# Nanobody variants against a DUF2237 domain-containing protein

The target was a DUF2237 domain-containing protein: MPTPKRSNAKNVLGSDLAVCSMEPMTGFYRDGCCNTGGQDVGLHVVCAEMTADFLEFSRARGNDLSTPMPMYEFPGLKPGDRWCLCAARWKEAYDAGMAPKVHLEATHISALEFASLEELQEFATESN

The starting nanobody, numbered sequentially along its chain, was: EVQLVESGGGVVQPGRSLRLSCAASGFTISLQIMHWVRQAPGKGLEWIGNIAYRGITIYNPSLKSLVTISRDDSTNTLYLQMNSLRAEDTAIYYCARQLNDEILIYFDEALASWGKGTLVTVSS

Here is the predicted structure of the unmutated complex.
């Protein structure tokens, strides 16, 4: 039986993957962590802190994160919420100058498939 | 303006293959989770499958061996290849854009934009 903590999951800094958010409850597995697996086609691995500008950008680009859909375990996001964002969506925002801040300790190492550590570090929060 | 235009439908004999197209404008198809859905006469909507970024596909298990979803990012076009067509495959076929990446399973309410559909009739 697999361990629920995923103790060998690593963040982009090479340390143990930290919790992203329990309120709202985020993650592909809705366990608060930006873990991923073979069924996670979106690669929900970047722990990002929402801003009003990013939420509007995301809605305009076909990823409406603001509208709640609680029957689908999606609470709708507000500025200040942390969420495990799909890696390609973070990179799209970065390329457009609209990237939200990231919490590197809570960002799964697979995010490096889409963005360099330098790019992610540019938007890192202050140990938050 | 988001638009989805399906094409490639028509009358086809049982056992034949058919490829449907869905031309997308107003957004980049490669970043979206896109779906094919069909509605047979007098029936509800039936999900066929989806395709996500990196080309990962998930199919309705009952149709998995008969269909293939692909896309061409250079033309912003989604495709549905259907093989070994049967009379019960007669339906209006729609492509649709998923509302956001956070919906973990397919539901009608989670599809934000739909095409007008293209009719496929399988008749001998």
């Amino acid at each position: 039986m697999p361990t629920p903590k995923r103790s060998n999951a690593k963040n982009v800094l090479g340390s143990d993957l930290a919790v992203c958010s329990m309120e709202p409850m985020t993650g592909f597995y809705r366990d608060g962590c930006c873990n991923t697996g073979g069924q996670d086609v979106g690669l929900h691995v970047v722990c990002a802190e929402m801003t009003a500008d990013f939420l509007e950008f995301s809605r305009a680009r076909g990823n409406d994160l603001s509208t709640p859909m609680p029957m689908y375990e999606f609470p709708g996001l507000k500025p200040g919420d942390r969420w495990c964002l799909c890696a390609a969506r973070w990179k799209e925002a970065y390329d457009a100058g609209m990237a939200p801040k990231v919490h590197l300790e809570a960002t799964h190492i697979s995010a490096l498939e889409f963005a360099s550590l330098e790019e992610l570090q540019e938007f890192a929060t202050e140990s938050n | 303006e988001v638009q989805l235009v399906e094409s490639g439908g028509g009358v086809v004999q049982p056992g034949r293959s058919l490829r449907l197209s869905c031309a997308a404008s107003g957004f980049t198809i490669s970043l979206q989770i896109m779906h094919w859905v069909r509605q047979a006469p007098g029936k509800g909507l039936e999900w066929i499958g989806n395709i996500a970024y990196r080309g990962i596909t998930i199919y309705n298990p009952s149709l998995k061996s008969l269909v293939t979803i692909s896309r061409d990012d250079s033309t912003n076009t989604l495709y549905l290849q259907m093989n070994s067509l049967r009379a019960e495959d007669t339906a209006i076929y729609y492509c649709a854009r998923q509302l956001n990446d956070e919906i973990l399973i397919y539901f009608d309410e989670a599809l934000a934009s739909w095409g007008k559909g293209t009719l496929v009739t399988v008749s001998s």

None of these binders was made or tested, so every structure and binding effect is a prediction.

## CDR3 along the target's loops

Trial 1 put Leu99Ile/Phe107Gly into CDR3, and the pair was predicted to strengthen binding. The starting nanobody had no reliable placement, but now Ile99 lay against the target's Asp64, their backbones hydrogen-bonded, while Gly107 only grazed the target's Tyr72. Either mutation could have been responsible, and both went into the current lead.

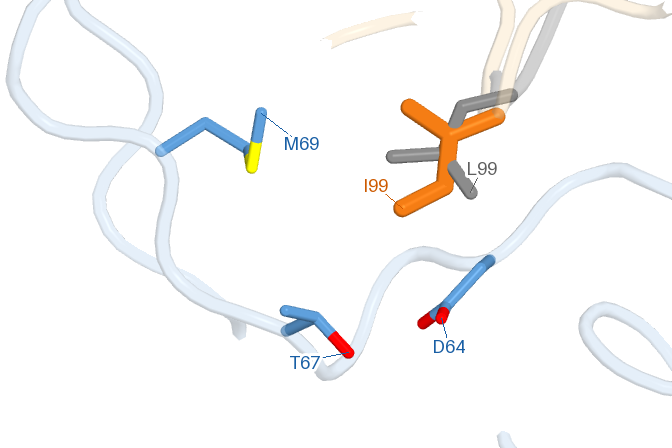
Leu99Ile, with the old side chain gray, the new one orange, and target residues Asp64, Thr67 and Met69 blue. These views use one predicted model apiece and draw its polar contacts as dashes; the text goes by what most predictions agree on, which may be fewer bonds.

In trial 2, Asn100His/Tyr106Asp came out far behind in the prediction. Asn100 had rested on the target's Asn63 and Asp64, hydrogen-bonding to the latter's backbone, whereas Tyr106 had hardly reached the target. The variant could not be placed confidently, perhaps because a histidine ring fitted poorly where the small amide had been.

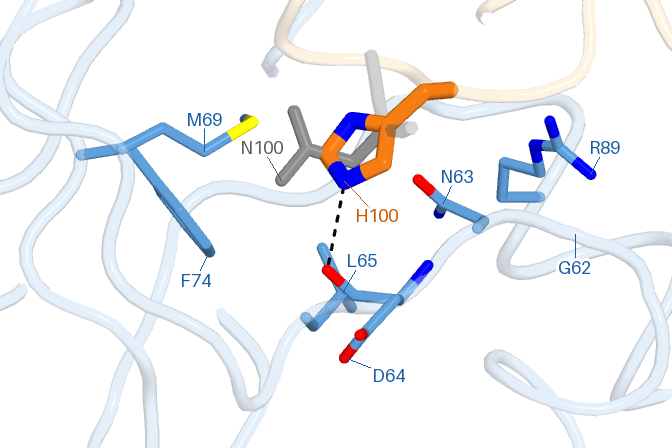
Asn100His beside target residues Asn63, Asp64 and Leu65.

Trial 3, Glu102Asp/Ile103Tyr, was predicted to weaken binding. Glu102 had nestled against the target's Leu65, Phe74 and Trp83, with a hydrogen bond to the tryptophan. The shorter Asp102 sat against the target's Asn63, Leu65, Leu85 and Cys86, while Tyr103 added a contact with its Phe74. The nanobody shifted, and CDR1 lost hydrogen bonds, suggesting that glutamate's reach helped set the orientation.

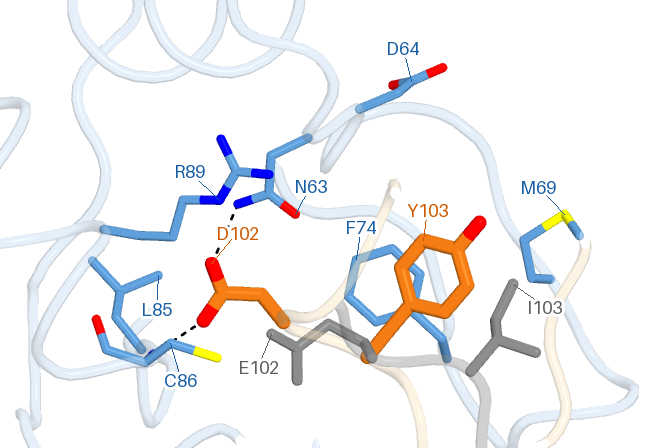
Glu102Asp/Ile103Tyr among target residues Asn63, Met69, Phe74 and Cys86.

With Ile103Met/Leu104Ile, trial 4 came out about level in the prediction, so the current lead stayed. Methionine, also hydrophobic, kept isoleucine's contacts with the target's Met69 and Tyr72. Binder position 104 let go of the target's Phe28, and position 110 of its Tyr72, at little apparent net cost.

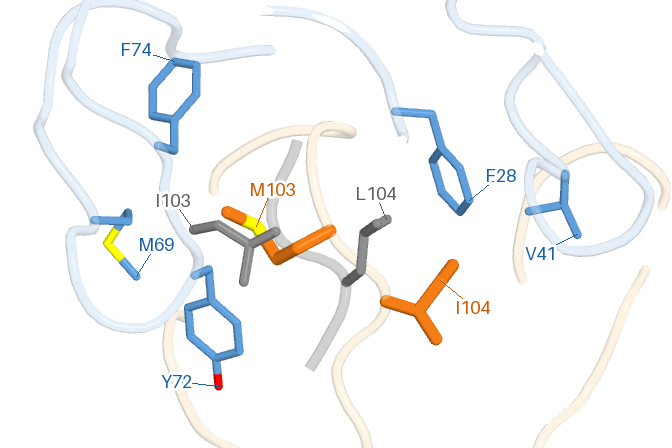
Ile103Met/Leu104Ile near target residues Phe28, Met69 and Tyr72.

## Around the target's Arg89, Asp64 and Tyr72

Ile56Thr/Asp101Ser, in trial 5, made the nanobody far less likely to bind, by the model. In CDR2, Ile56 had touched the target's Val41. Asp101 had formed a salt bridge with the target's Arg89 and used its own backbone to hydrogen-bond to the target's His44 and Asn63. No dependable complex remained, plausibly because serine lacks the charge to pair with arginine.

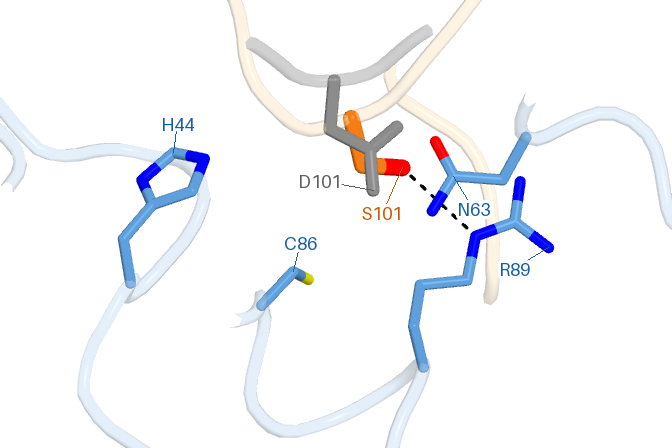
Asp101Ser with target residues His44, Asn63, Cys86 and Arg89.

Trial 6 introduced Ile99Asn/Ala110Gly, and the predicted effect was positive, making this the current lead. Asn99 preserved the backbone pairing with the target's Asp64, though its packing there disappeared. Gly110 gave up alanine's contact with the target's Tyr72, while the binder's Ile103 reached the target's Phe74. Glycine's flexibility may have let the loop settle differently.

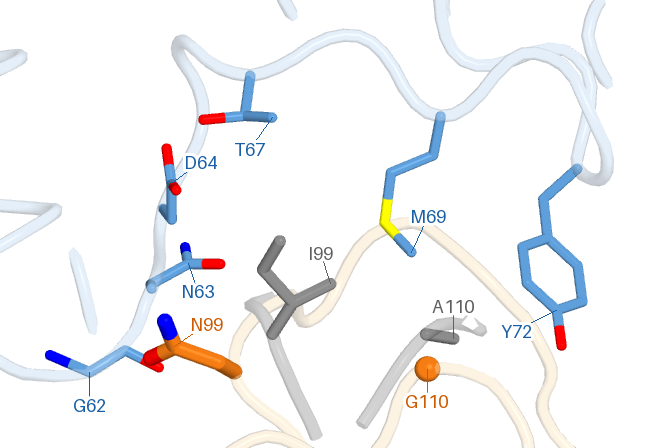
Ile99Asn/Ala110Gly near target residues Asp64, Met69 and Tyr72.

For Ile103Tyr/Leu104Phe in trial 7, the predicted effect was strongly negative. Tyr103 met the same target residues as isoleucine had, Met69, Tyr72 and Phe74, and position 104 still only brushed the surface. Elsewhere, the binder's Asn100 regained some packing, and its Tyr53 left the target's Gly42. These small changes did not explain so large a drop.

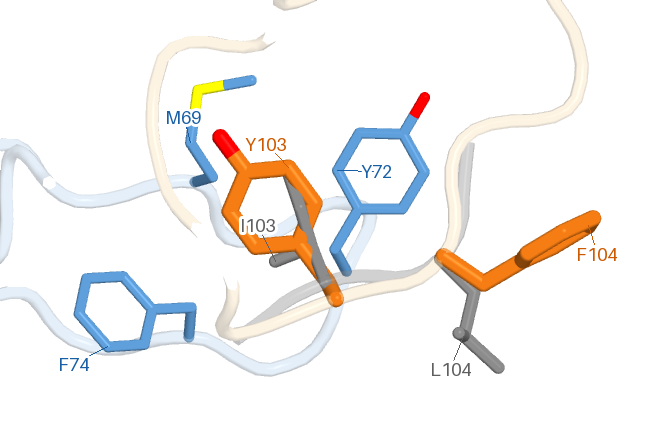
Ile103Tyr/Leu104Phe beside target residues Met69, Tyr72 and Phe74.

Trial 8, Asp101Pro/Ile105Tyr, was predicted to weaken binding greatly. Asp101 had paired with the target's Arg89, and Ile105 had leaned on the target's Tyr72, but the variant found no convincing placement. Proline has neither a negative charge nor a backbone amide hydrogen, so it could have disrupted both kinds of polar interaction at position 101.

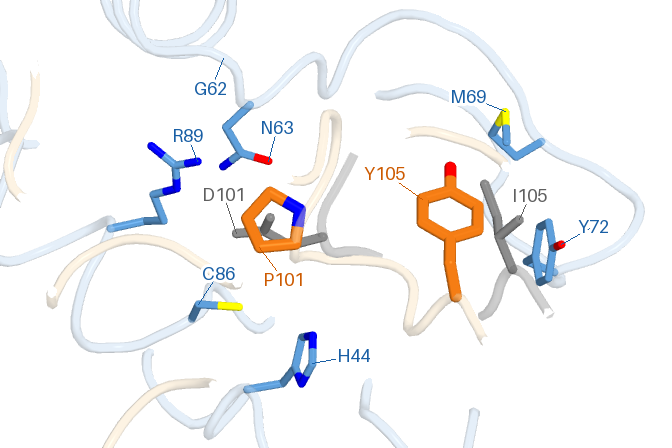
Asp101Pro/Ile105Tyr with target residues His44, Asn63, Tyr72 and Arg89.

In trial 9, Ile56Val/Glu109Trp fell far behind in the prediction, leaving the binding geometry unresolved. Valine trimmed the side chain that had touched the target's Val41, while tryptophan replaced a residue whose backbone had hydrogen-bonded to the target's Tyr72. The bulky ring was the more drastic change, although the pair's effects could not be separated.

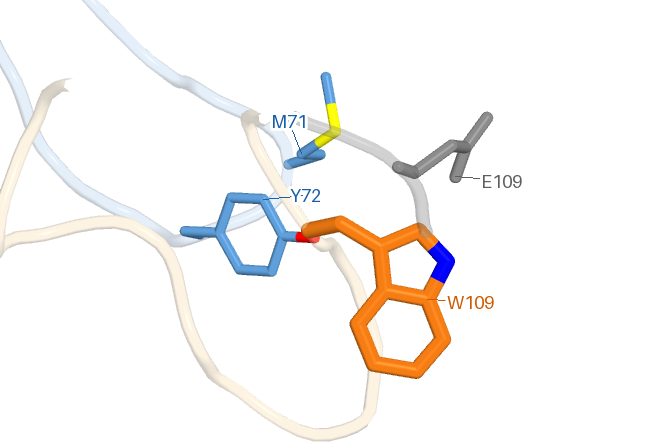
Glu109Trp laid onto the earlier design's pose, beside target residues Met71 and Tyr72.

Trial 10 brought Asn99Ile/Asp108Ile, which came out ahead in the prediction and became the current lead. The restored Ile99 kept its backbone bond and packed against the target's Asp64 and Thr67, while neighboring Asn100 regained contact with the target's Asn63 and Asp64. That snugger fit may have helped. Position 108 had no lasting target contact before or after, so any contribution was presumably indirect.

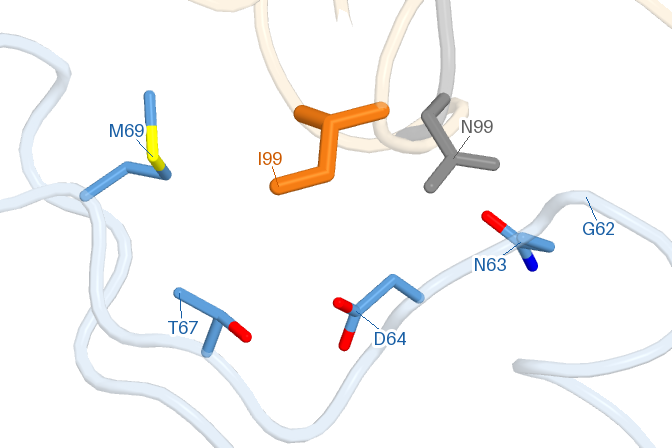
Asn99Ile near target residues Asn63, Asp64 and Thr67.

Asp101Phe/Glu109Trp, in trial 11, was much less likely to bind, by the model. The two acidic residues had supplied the salt bridge to the target's Arg89 and contacts with its Met71 and Tyr72. With large aromatics in their place, no trustworthy arrangement emerged, possibly through both crowding and lost charge.

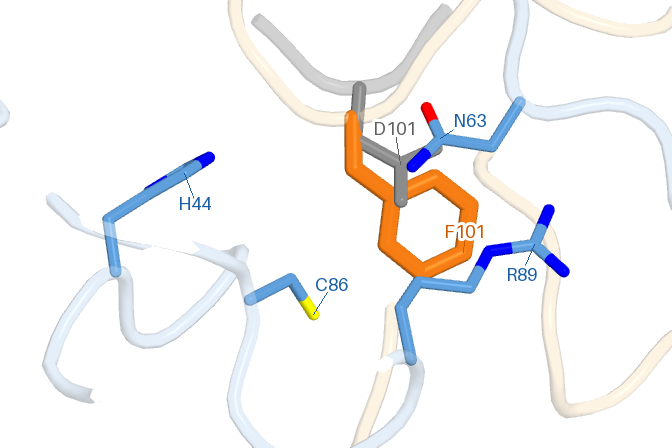
Asp101Phe among target residues His44, Asn63, Cys86 and Arg89.

## CDR1 and the middle of CDR3

The predicted effect of trial 12, Leu31Tyr/Glu109Trp, was negative. In CDR1, Tyr31 did what leucine had done, bonding through its backbone to the target's Arg89 and resting on the target's Glu92. Trp109, however, lost the packing on the target's Met71 and the hydrogen bond to its Tyr72, which made position 109 the likelier cause.

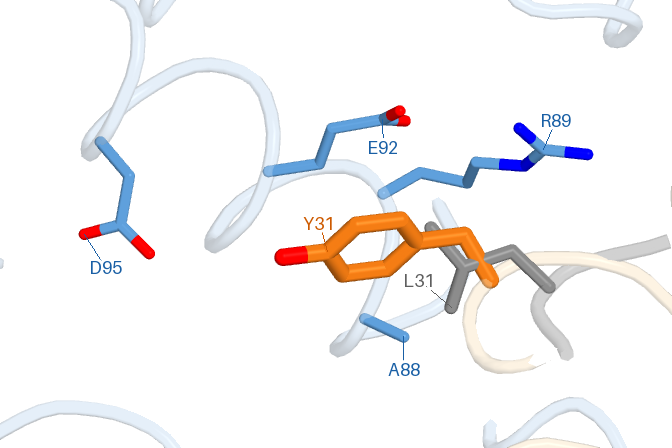
Leu31Tyr beside target residues Ala88, Arg89, Glu92 and Asp95.

Trial 13 combined Arg97Tyr/Glu102Tyr and finished far behind in the prediction, without a credible placement. Arg97 had only skimmed the target's Arg61 and Gly62, whereas Glu102 had been tucked against the target's Leu65, Phe74 and Trp83. A rigid ring may have been unable to reproduce glutamate's fit and its hydrogen bond to that tryptophan.

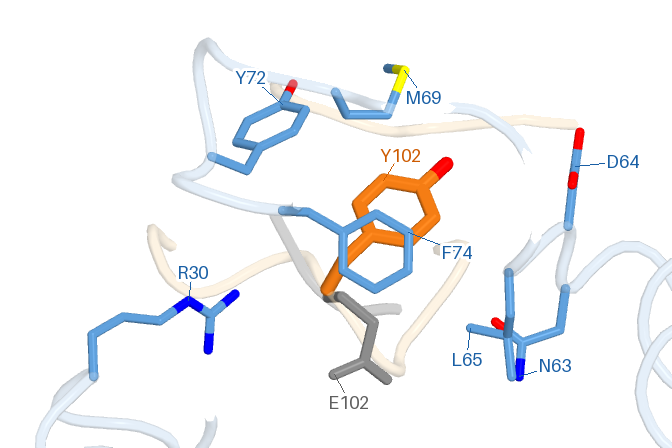
Glu102Tyr with target residues Arg30, Leu65 and Phe74.

In trial 14, Gln32Leu/Ile103Tyr was predicted to weaken binding sharply, and the complex became uncertain. Gln32 had hydrogen-bonded to the backbone of the target's Gly62, which leucine's side chain cannot do. Ile103 had filled the target's Met69, Tyr72 and Phe74 patch. Tyrosine there had now appeared in three losing variants, though never alone.

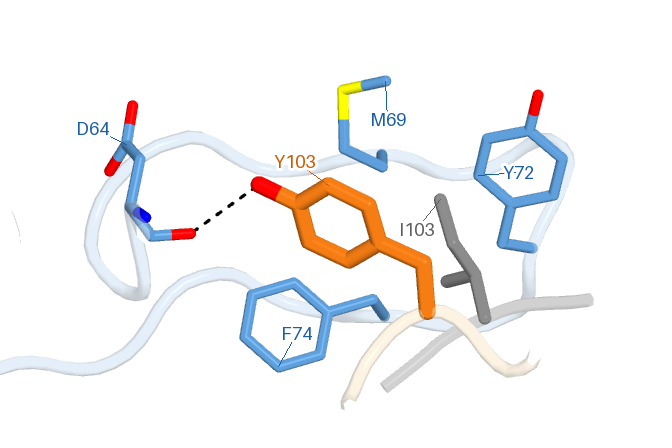
Ile103Tyr near target residues Met69, Tyr72 and Phe74.

Trial 15, Asp101Lys/Ile105Met, had a large negative predicted effect and yielded no reliable structure for the complex. Methionine kept position 105, previously against the target's Tyr72, hydrophobic. Lysine, though, reversed the charge facing the target's Arg89, probably turning attraction into repulsion.

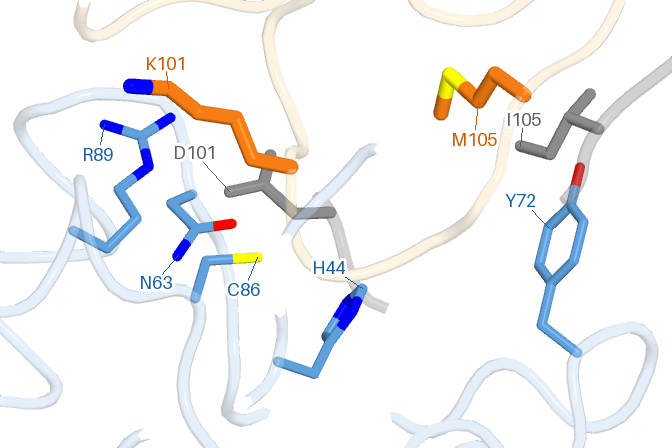
Asp101Lys/Ile105Met with target residues Asn63, Tyr72 and Arg89.

With Leu31His/Glu102Tyr in trial 16, the nanobody was far less likely to bind, by the model. Leu31 had lain on the target's Glu92, and Glu102 had hydrogen-bonded to the target's Arg30 and Trp83. As in trial 13, no firm placement survived, which pointed toward the shared Tyr102 without proving it responsible.

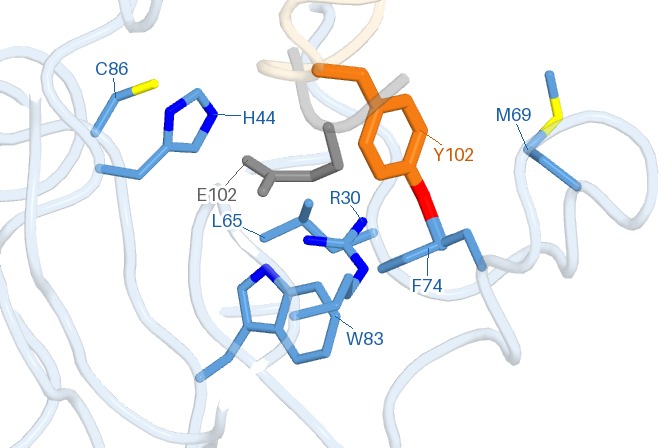
Glu102Tyr among target residues Arg30, Leu65, Phe74 and Trp83.

## CDR2 and the target's Val41

Trial 17, Ile56Lys/Ala112Asp, was predicted to strengthen binding and became the current lead. Lys56 kept isoleucine's contact with the target's Val41, presumably through the hydrocarbon part of its side chain. Position 112 made no persistent target contact in either form. The contacts left the gain unexplained.

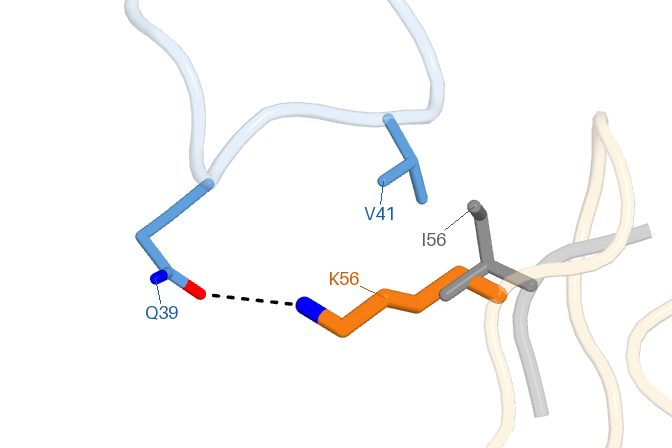
Ile56Lys beside target residues Gln39 and Val41.

## The whole interface

That design was the best overall, far ahead of the start in the prediction and with a confidently modelled interface. It carried Ile56Lys/Leu99Ile/Phe107Gly/Asp108Ile/Ala110Gly/Ala112Asp.

Its sequence was: EVQLVESGGGVVQPGRSLRLSCAASGFTISLQIMHWVRQAPGKGLEWIGNIAYRGKTIYNPSLKSLVTISRDDSTNTLYLQMNSLRAEDTAIYYCARQINDEILIYGIEGLDSWGKGTLVTVSS

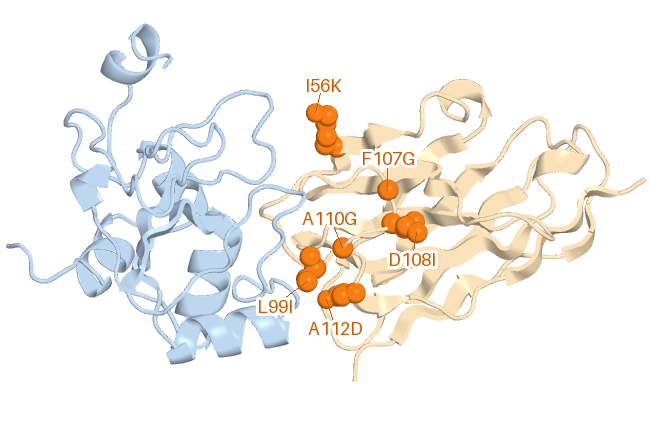
The final complex, with the target pale blue, the binder pale orange and side chains that differ from the start as orange spheres.

So what did this target want? The predictions favored an interface centered on binder positions 99 to 103. Position 99, whether isoleucine or asparagine, paired its backbone with the target's Asp64, supported by the small, polar Asn100. Asp101 offered a negative charge to the target's Arg89, and Glu102 had the reach to bond with the target's Trp83. A nonaromatic hydrophobic residue, isoleucine or methionine, suited position 103 against the target's Met69 and Tyr72, with the binder's Ile105 and Glu109 also engaging that tyrosine.

Around this core, the favored design kept Leu31 and a hydrogen-bonding Gln32 in CDR1. In CDR2, aromatic Tyr53 met the target's Ala88 and Phe114, Arg54 formed a salt bridge with the target's Glu113, and Lys56 covered the target's Val41. Glycines at binder positions 107 and 110 accompanied predicted gains.

Because mutations came in pairs, single-position preferences remained inferences. Still, the predictions consistently favored keeping Asp101 and Glu102, and avoiding large aromatic side chains at binder positions 101, 102, 103 and 109.